# Shaping an antibody against a xylanase, mutation by mutation

The surface this antibody covers is made of two helices and their adjoining loops on an endo-1,4-beta-xylanase from Actinomycetes. The helices offer alanines, threonines and an isoleucine among larger charged residues, while the loops offer backbone groups that can form hydrogen bonds. None of the binders here has been made or tested, so every structure and every effect on binding is a prediction.

Target sequence: AVATGKLSDSQYVGILNREFNSVVAENEMKWDATEPQQGRFSYTGGDRLVSHARATGMSVRGHALLWHAQQPGWAQSLSGSALRNAAINHVTQVATHFRGQIHSWDVVNEAFADGGSGGRRDSNLQRTGNDWIEAAFRAARAADPGAKLC

Starting antibody Fv: VH: QVQLVQSGAEVKKPGASVKVSCKASGYTFTDYFISWVRQAPGQGIEWMGWILPEYGFTNYAQKVQGRVTMTTDRSTSTAYMDLRSLRSDDTAVYYCARPPDFYDKREGDLDGLAVWGQGTTVTVSS VL: DVVMTQSPLSLPVTLGQPASISCRSSQSIEDIRGVIYLNWFQQRPGQSPRRLIYKVSNRASGVPDRFSGSGSGTDFTLKISRVEAEDVGFYYCMQFLRVPYTFGGGTKVEIK

Computed backbone of the complex, before any changes:
């Protein structure tokens, strides 16, 4: 596994890379897994991953707080300020729950369209306005000051 | 230079509500959580929750969940804590507090209660 | 919830003598980078709390060097090397790794 922040690791690559692993949950930290109903949070899978990583000396990459592709059904039915508030509340609550246990968070995933221009992806999140990414990062920073945010 | 100045003492009857204000100055109000804590007479300190002023997002302690609403007014740099359905055991001094400056390298980026308001005494009695 | 347990609850001390206050957390309050989320606060009579010590052992700005903090794991200590009259009041430890933030029950320091 490749630990995040590895510029500091370049001097010790062979040994440090074998002794320091990073782990990412395949699905268990995504929006639909952690908030299956609006305002109702489930952390069973994420908690197991974090516990395992602590027991084995691995760092955790949280993936992902907000993502257009794996929204829960209830979020897909929201728009405007209701969606924006629900999304940023999700970021706040999940990052608070895992405070101090996550090396780096993928705060948003795939916010930009595929292709050469790099423009913003047309999603229900983007249709809330242009500030949802910044709002998510500010909420994650406040909730877990020690985590790196990507 | 950072200051948190709270509203004055309140006397309330059971079942009423109270709204305590906390006016901030000397820093960028929207960058930091404001926490609310309380201290009953002769008792220790209990954390009630926090609010992020920029967006109004909150996290409340379970004990007060459902009875508390925390809000802000960005134009006046003021945070509010509204506690409803008051009971006699809500009698306490209520404090607002904020973390240290995230950019101060000596204190780091930890979320602690570095700066405190002067307190607001709320007395609930029949 | 992380339970913070302080002892003693009352600490009468002779002026100029040392004082020592213990705080224990019910679980680790250390993050994955080794940072321990423990602060100490002083509350003088009639005043709001003020932060004395952050990150276990670092004195806050303006705090005299007679105050020191130490500890590791779940056991932490605040020491006053020579108690002065102005040190009378309550002292609290607090963890802020986990929500809800929780405080120790407090230690009343008074001059005997």
């Amino acid at each position: 596994a490749v630990a995040t922040g590895k510029l500091s690791d370049s001097q010790y690559v062979g040994i440090l890379n074998r002794e320091f692993n990073s782990v990412v949950a395949e699905n268990e930290m995504k929006w639909d897994a952690t908030e299956p109903q609006q305002g109702r949070f489930s952390y069973t899978g994420g908690d197991r991953l974090v516990s395992h990583a602590r027991a084995t000396g691995m760092s955790v990459r949280g993936h992902a707080l907000l993502w257009h592709a794996q929204q829960p059904g209830w979020a897909q039915s929201l728009s405007g300020s209701a969606l924006r508030n629900a999304a940023i509340n999700h970021v706040t609550q999940v990052a608070t729950h895992f405070r101090g246990q996550i090396h780096s968070w993928d705060v948003v995933n795939e916010a930009f369209a595929d292709g050469g221009s790099g423009g913003r992806r047309d999603s229900n999140l983007q249709r809330t306005g242009n500030d949802w990414i910044e709002a998510a990062f500010r909420a994650a920073r406040a909730a877990d000051p020690g985590a790196k945010l990507c | 230079q950072v200051q948190l100045v709270q509203s004055g003492a309140e006397v309330k009857k059971p079942g009423a509500s109270v709204k305590v204000s906390c006016k901030a100055s000397g820093y960028t109000f929207t960058d930091y959580f404001i926490s609310w804590v309380r201290q009953a007479p002769g008792q220790g300190i209990e954390w009630m929750g926090w609010i992020l002023p920029e967006y109004g997002f909150t996290n409340y302690a379970q004990k007060v969940q459902g009875r508390v609403t925390m809000t802000t007014d960005r134009s006046t740099s003021t945070a509010y804590m509204d506690l409803r359905s008051l009971r006699s055991d809500d009698t306490a001094v209520y404090y607002c507090a904020r973390p240290p400056d995230f950019y101060d390298k000596r204190e780091g980026d930890l979320d602690g209660l570095a700066v405190w308001g002067q307190g607001t005494t709320v007395t609930v009695s029949s | 919830d992380v339970v913070m347990t302080q002892s003693p609850l009352s600490l009468p001390v002779t002026l100029g003598q040392p004082a020592s206050i213990s705080c224990r957390s019910s679980q680790s309050i250390e993050d994955i980078r080794g940072v321990i989320y423990l602060n100490w606060f002083q509350q003088r009579p009639g005043q709001s709390p003020r932060r004395l010590i952050y990150k276990v052992s670092n004195r806050a700005s303006g705090v005299p060097d007679r105050f020191s903090g130490s500890g590791s794991g779940t056991d932490f200590t605040l020491k006053i090397s020579r108690v002065e009259a102005e040190d009378v009041g309550f002292y609290y430890c607090m963890q802020f790794l986990r929500v809800p933030y929780t405080f120790g029950g407090g230690t009343k320091v008074e001059i005997k």

Antibody residues carry H: for the heavy chain or L: for the light chain, and target residues have no prefix. Numbering is sequential along each chain rather than by an antibody scheme. Each mutant is built from, and compared with, the best design so far, called the reference.

## 1. H:F57W

H:Phe57, in CDR-H2, rests against Asn85 and Ile88 on the first helix. The predicted change in binding for H:F57W is a decrease, so the starting design remains the reference.

The mutant has no reliable pose from which to read contacts. One possibility is that tryptophan's double ring is too large for this spot.

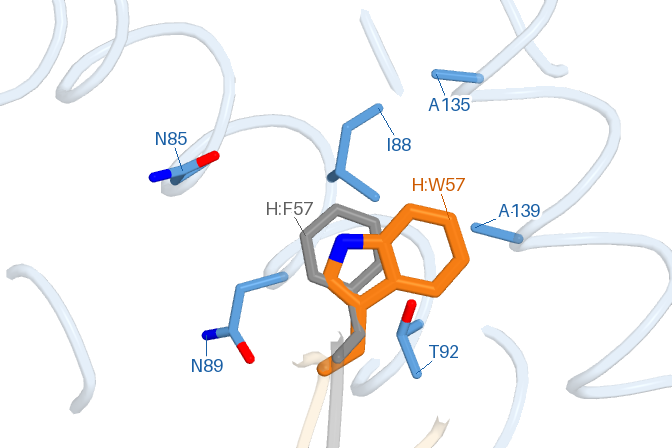
H:F57W, with the old side chain gray, the new one orange, and target residues including Asn85, Ile88 and Thr92 blue. These views use one predicted model apiece and draw its polar contacts as dashes; the description keeps to bonds found in a majority of the models.

## 2. L:Y101N

L:Tyr101, in CDR-L3, forms a hydrogen bond with Arg99. Carrying L:Y101N, the antibody is predicted to bind less well than the reference, and the mutation is dropped.

Its placement on the target is uncertain. Asparagine can also form hydrogen bonds, but it may be too short to reach the arginine.

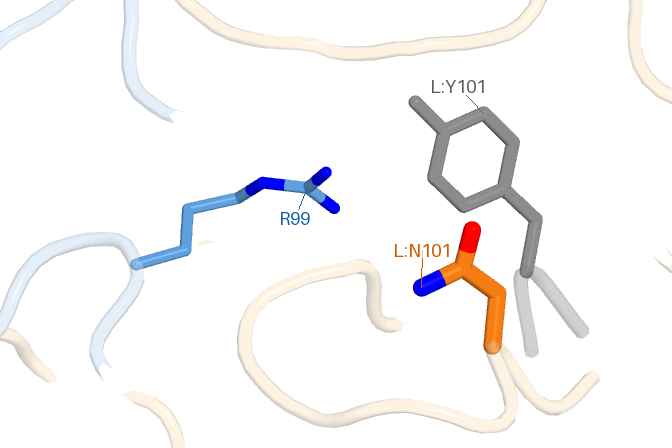
L:Y101N beside the target's Arg99.

## 3. H:F33K

H:Phe33, in CDR-H1, lies against Ala142 and Ala143 at the end of the second helix. Under H:F33K, modelled binding is better, and this mutant becomes the reference.

The contacts do not explain the gain. The lysine sits near Arg99, another positive charge, while H:Trp50 loses contact with Thr92 and L:Ile32 with Ile102. Elsewhere, L:Arg33 gains packing against Gly146.

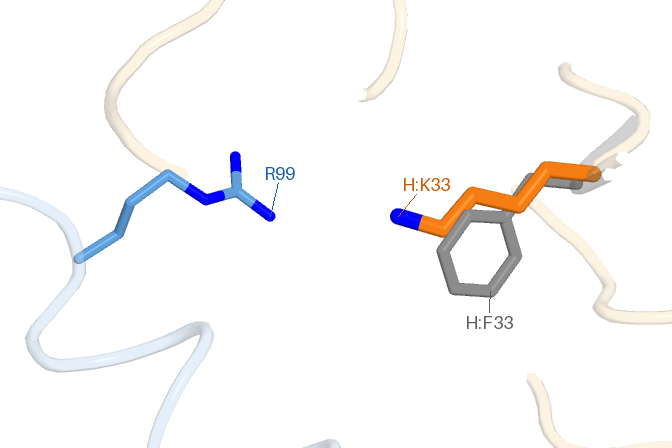
H:F33K near the target's Arg99, with the previous binder laid onto the new pose.

## 4. L:L97M

L:Leu97, in CDR-L3, leans on Arg99. Put simply, L:L97M is expected to make the antibody stick less tightly, so leucine stays.

The methionine makes a backbone hydrogen bond to Arg99 in place of that packing, and L:Tyr101 loses its bond to the same arginine. A disturbed fit around Arg99 may outweigh the contacts gained elsewhere, with Thr92 and Gly100.

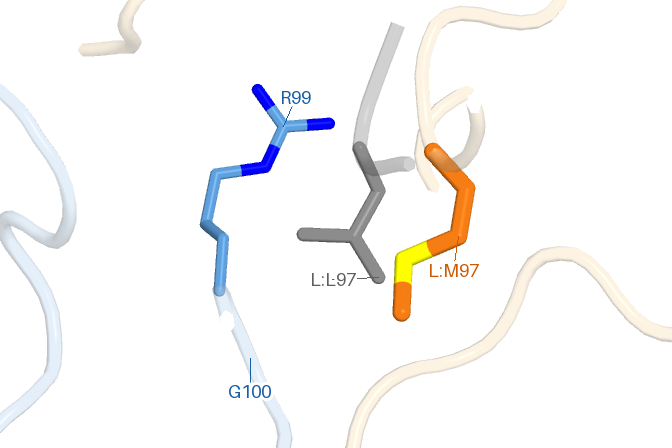
L:L97M with the target's Arg99 and Gly100.

## 5. H:F57Y

In the current reference, H:Phe57 touches Asn85, Ile88 and Asn89. With H:F57Y, the modelled complex appears far less stable, and the mutation is discarded.

No dependable pose emerges. Tyrosine adds only a hydroxyl, but that group needs both room and a polar partner. Together with the tryptophan result, this suggests little tolerance for anything larger than phenylalanine.

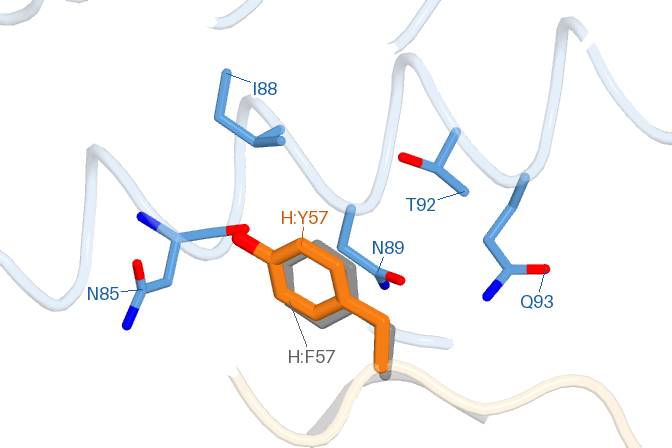
H:F57Y laid onto the earlier design's pose, among target residues including Asn85, Ile88 and Asn89.

## 6. H:K33R

H:Lys33 sits close to the like-charged Arg99. H:K33R is predicted to be roughly neutral for binding, and the reference keeps its lysine.

The new arginine touches Thr96 and forms a hydrogen bond with it, but L:Leu97 and L:Tyr101 lose contacts with Arg99. Gains and losses across the interface may cancel, leaving either long, basic side chain acceptable.

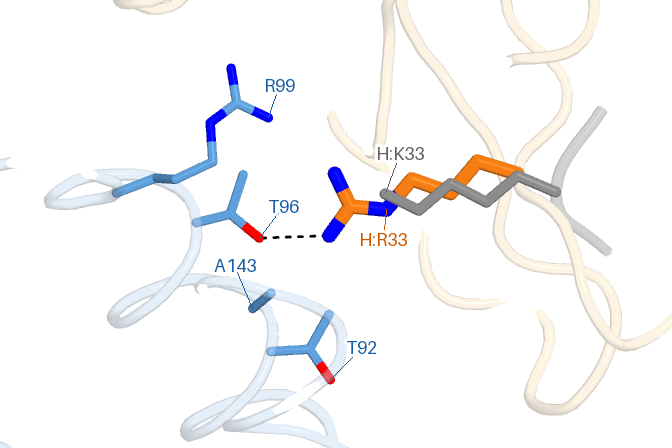
H:K33R with the target's Thr92, Thr96, Arg99 and Ala143.

## 7. L:R98T

L:Arg98 hydrogen-bonds to the backbone of Arg99 and rests against Gln101, though it also lies near the positive Arg54. The computed effect of L:R98T is a large decrease in binding, so arginine stays.

The mutant cannot be placed with confidence. Threonine is probably too short to reach the target's backbone, and that bond seems to matter more than any repulsion from Arg54.

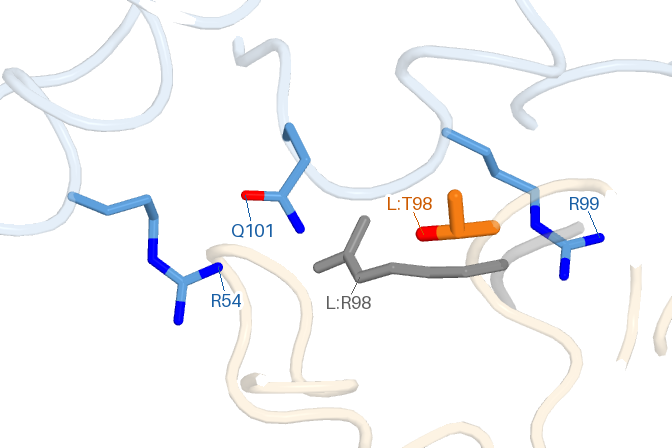
L:R98T with the target's Arg54, Arg99 and Gln101.

## 8. H:F57I and H:N59Y

H:Phe57 lies against Asn85, Ile88 and Asn89, and nearby H:Asn59 hydrogen-bonds to Gln93. Carrying H:F57I and H:N59Y, the antibody is greatly improved in predicted binding. Both mutations enter the reference.

The pose shifts. H:Ile57 spans the two helices, touching Ile88, Arg138 and Ala139, while H:Tyr59 lies along Thr92, Gln93 and Thr96. H:Lys33 now bonds to the backbone of Ala142 and H:Trp50 regains Thr92, although H:Thr58 loses its backbone bond to Gln93.

A smaller residue at H:57 may let the loop settle while the tyrosine covers more helix. Because the mutations arrive together, neither can take the credit alone.

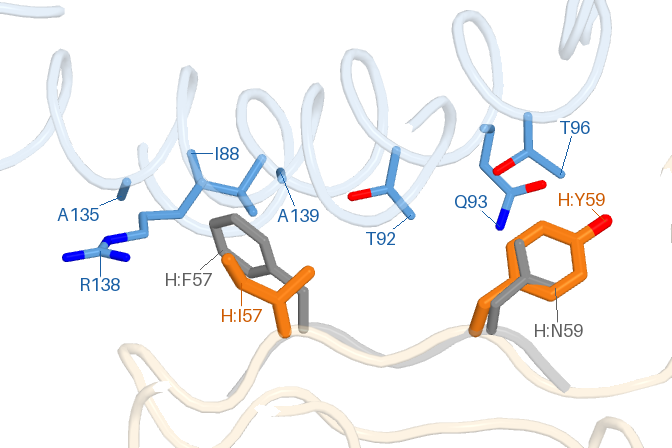
H:F57I and H:N59Y, with the previous binder laid onto the new pose, near target residues including Ile88, Thr92, Gln93 and Arg138.

## 9. L:L97I

L:Leu97 now meets Arg99 through a backbone hydrogen bond. Under L:L97I, predicted binding is worse, and the reference stands.

Isoleucine packs against Arg99 but lacks that bond. The pose shifts too: H:Glu54 and H:Tyr55 gain polar contacts with Arg138, while H:Lys33 and H:Trp50 lose their packing on Ala142. Branching close to the backbone may alter CDR-L3 enough to move the antibody.

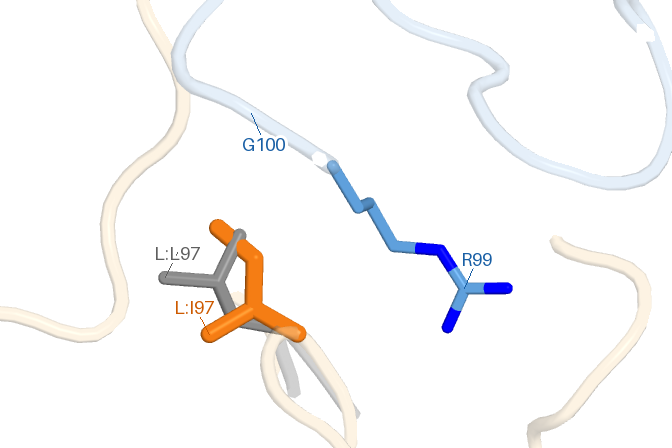
L:L97I with the target's Arg99 and Gly100.

## 10. H:I57Y and H:D111Q

H:Ile57 touches Ile88, Arg138 and Ala139, and H:Asp111, in CDR-H3, forms a salt bridge with Arg99. In short, H:I57Y with H:D111Q is predicted to make the antibody hold on far less tightly. Neither is kept.

The tyrosine retains isoleucine's partners and adds a bond to the backbone of Ala135. The glutamine bonds to Arg99 and the backbone of Ala142, and touches Pro145. These contacts may be a poor trade for a salt bridge, but tyrosine at H:57 also fares badly in mutant 5, so either mutation could be responsible.

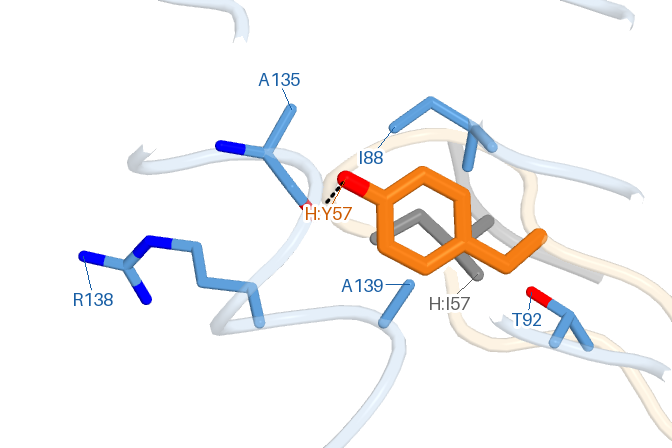
H:I57Y among target residues including Ile88, Ala135, Arg138 and Ala139.

## 11. H:T58Y

H:Thr58 only grazes Thr92. With H:T58Y, the computed complex appears more stable, and this mutant becomes the reference.

The tyrosine also has scant contact with Thr92, so its benefit is probably indirect. H:Glu54 exchanges an unfavorable closeness to Glu134 for a salt bridge with Arg138, and the backbone of H:Thr30 bonds to Arg138 as well. The larger side chain may adjust how CDR-H2 sits.

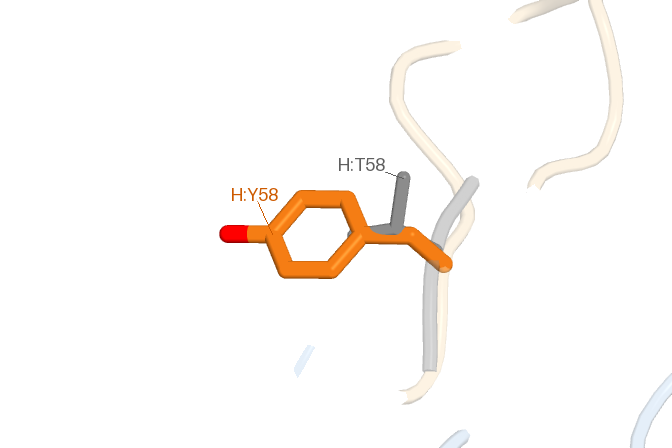
H:T58Y, with no target residue close enough to be drawn.

## 12. L:R33T

L:Arg33, in CDR-L1, hydrogen-bonds to the backbones of His103 and Gly146 and packs against the latter. L:R33T is predicted to be detrimental to binding and is set aside.

Threonine just brushes Gly146 and makes neither bond. Arginine's length and multiple hydrogen-bond donors probably allow it to link two target loops that a short side chain cannot span.

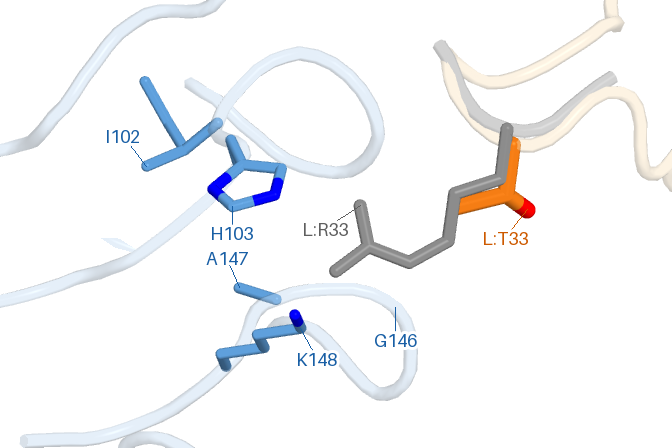
L:R33T with target residues including His103, Gly146 and Lys148.

## 13. H:I57G

H:Ile57 still sits against Ile88, Arg138 and Ala139. The predicted change in binding for H:I57G is essentially none, and the reference keeps isoleucine.

Glycine makes only glancing contact with Ile88 and Thr92, and H:Asp31 replaces H:Glu54 as the salt-bridge partner of Arg138. Isoleucine's packing thus seems dispensable here, which suggests that avoiding bulk at H:57 matters more than filling the space.

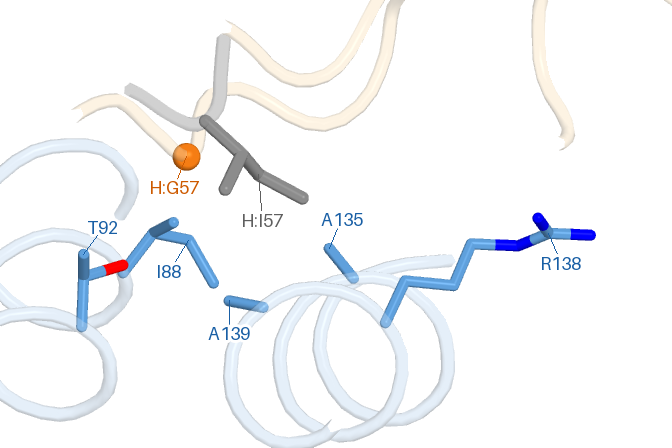
H:I57G with target residues including Ile88, Thr92 and Arg138.

## 14. H:L52Q and L:L97D

H:Leu52, in CDR-H2, rests on Arg138, and L:Leu97 makes its backbone bond to Arg99. Carrying H:L52Q and L:L97D, the antibody is severely impaired in predicted binding, so both leucines stay.

There is no trustworthy pose to inspect. Both mutations replace a hydrophobic side chain with a polar one, which could cost packing or change a loop's shape, but their effects cannot be separated.

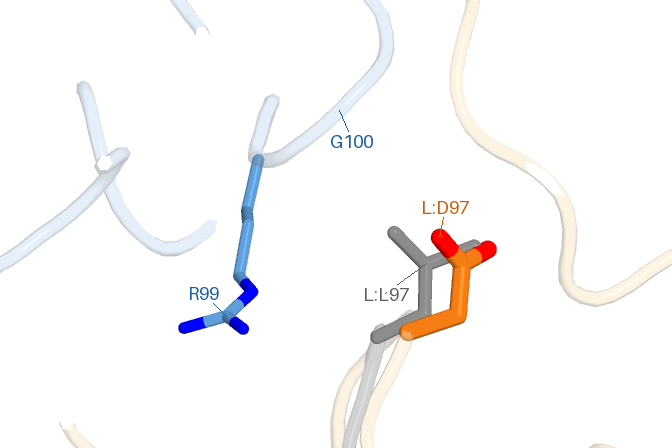
L:L97D with the target's Arg99 and Gly100.

## The final design and what the target favors

The best design is mutant 11, which carries H:F33K, H:F57I, H:T58Y and H:N59Y with an unchanged light chain. It is predicted to bind far better than the starting antibody, and its interface is modelled with confidence.

Final sequence: VH: QVQLVQSGAEVKKPGASVKVSCKASGYTFTDYKISWVRQAPGQGIEWMGWILPEYGIYYYAQKVQGRVTMTTDRSTSTAYMDLRSLRSDDTAVYYCARPPDFYDKREGDLDGLAVWGQGTTVTVSS VL: DVVMTQSPLSLPVTLGQPASISCRSSQSIEDIRGVIYLNWFQQRPGQSPRRLIYKVSNRASGVPDRFSGSGSGTDFTLKISRVEAEDVGFYYCMQFLRVPYTFGGGTKVEIK

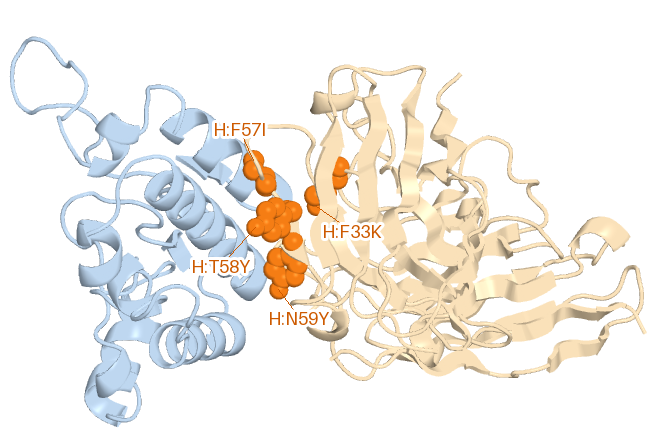
The final complex, with the target pale blue, the antibody pale orange and the side chains that differ from the start shown as orange spheres.

The predictions favor a binder that surrounds two target arginines. Arg99 takes an acidic partner at H:111, a tyrosine at L:101 and backbone bonds from CDR-L3. Arg138 takes a nearby acid and packing from H:Leu52 and H:Tyr55. Along the target's loops, L:Ile32 pairs backbone to backbone with Gly100, and long arginines at L:33 and L:98 reach further backbone groups.

On the helices, the favored combination is a compact residue at H:57 with tyrosine at H:59, helped by tyrosine at H:58 and lysine or arginine at H:33. The predictions argue against tryptophan or tyrosine at H:57, against replacing L:Leu97 even with similar residues, and against shortening L:Arg33, L:Arg98 or L:Tyr101. Keeping H:Asp111 and H:Leu52 is also the safer choice, although each is changed only alongside another mutation.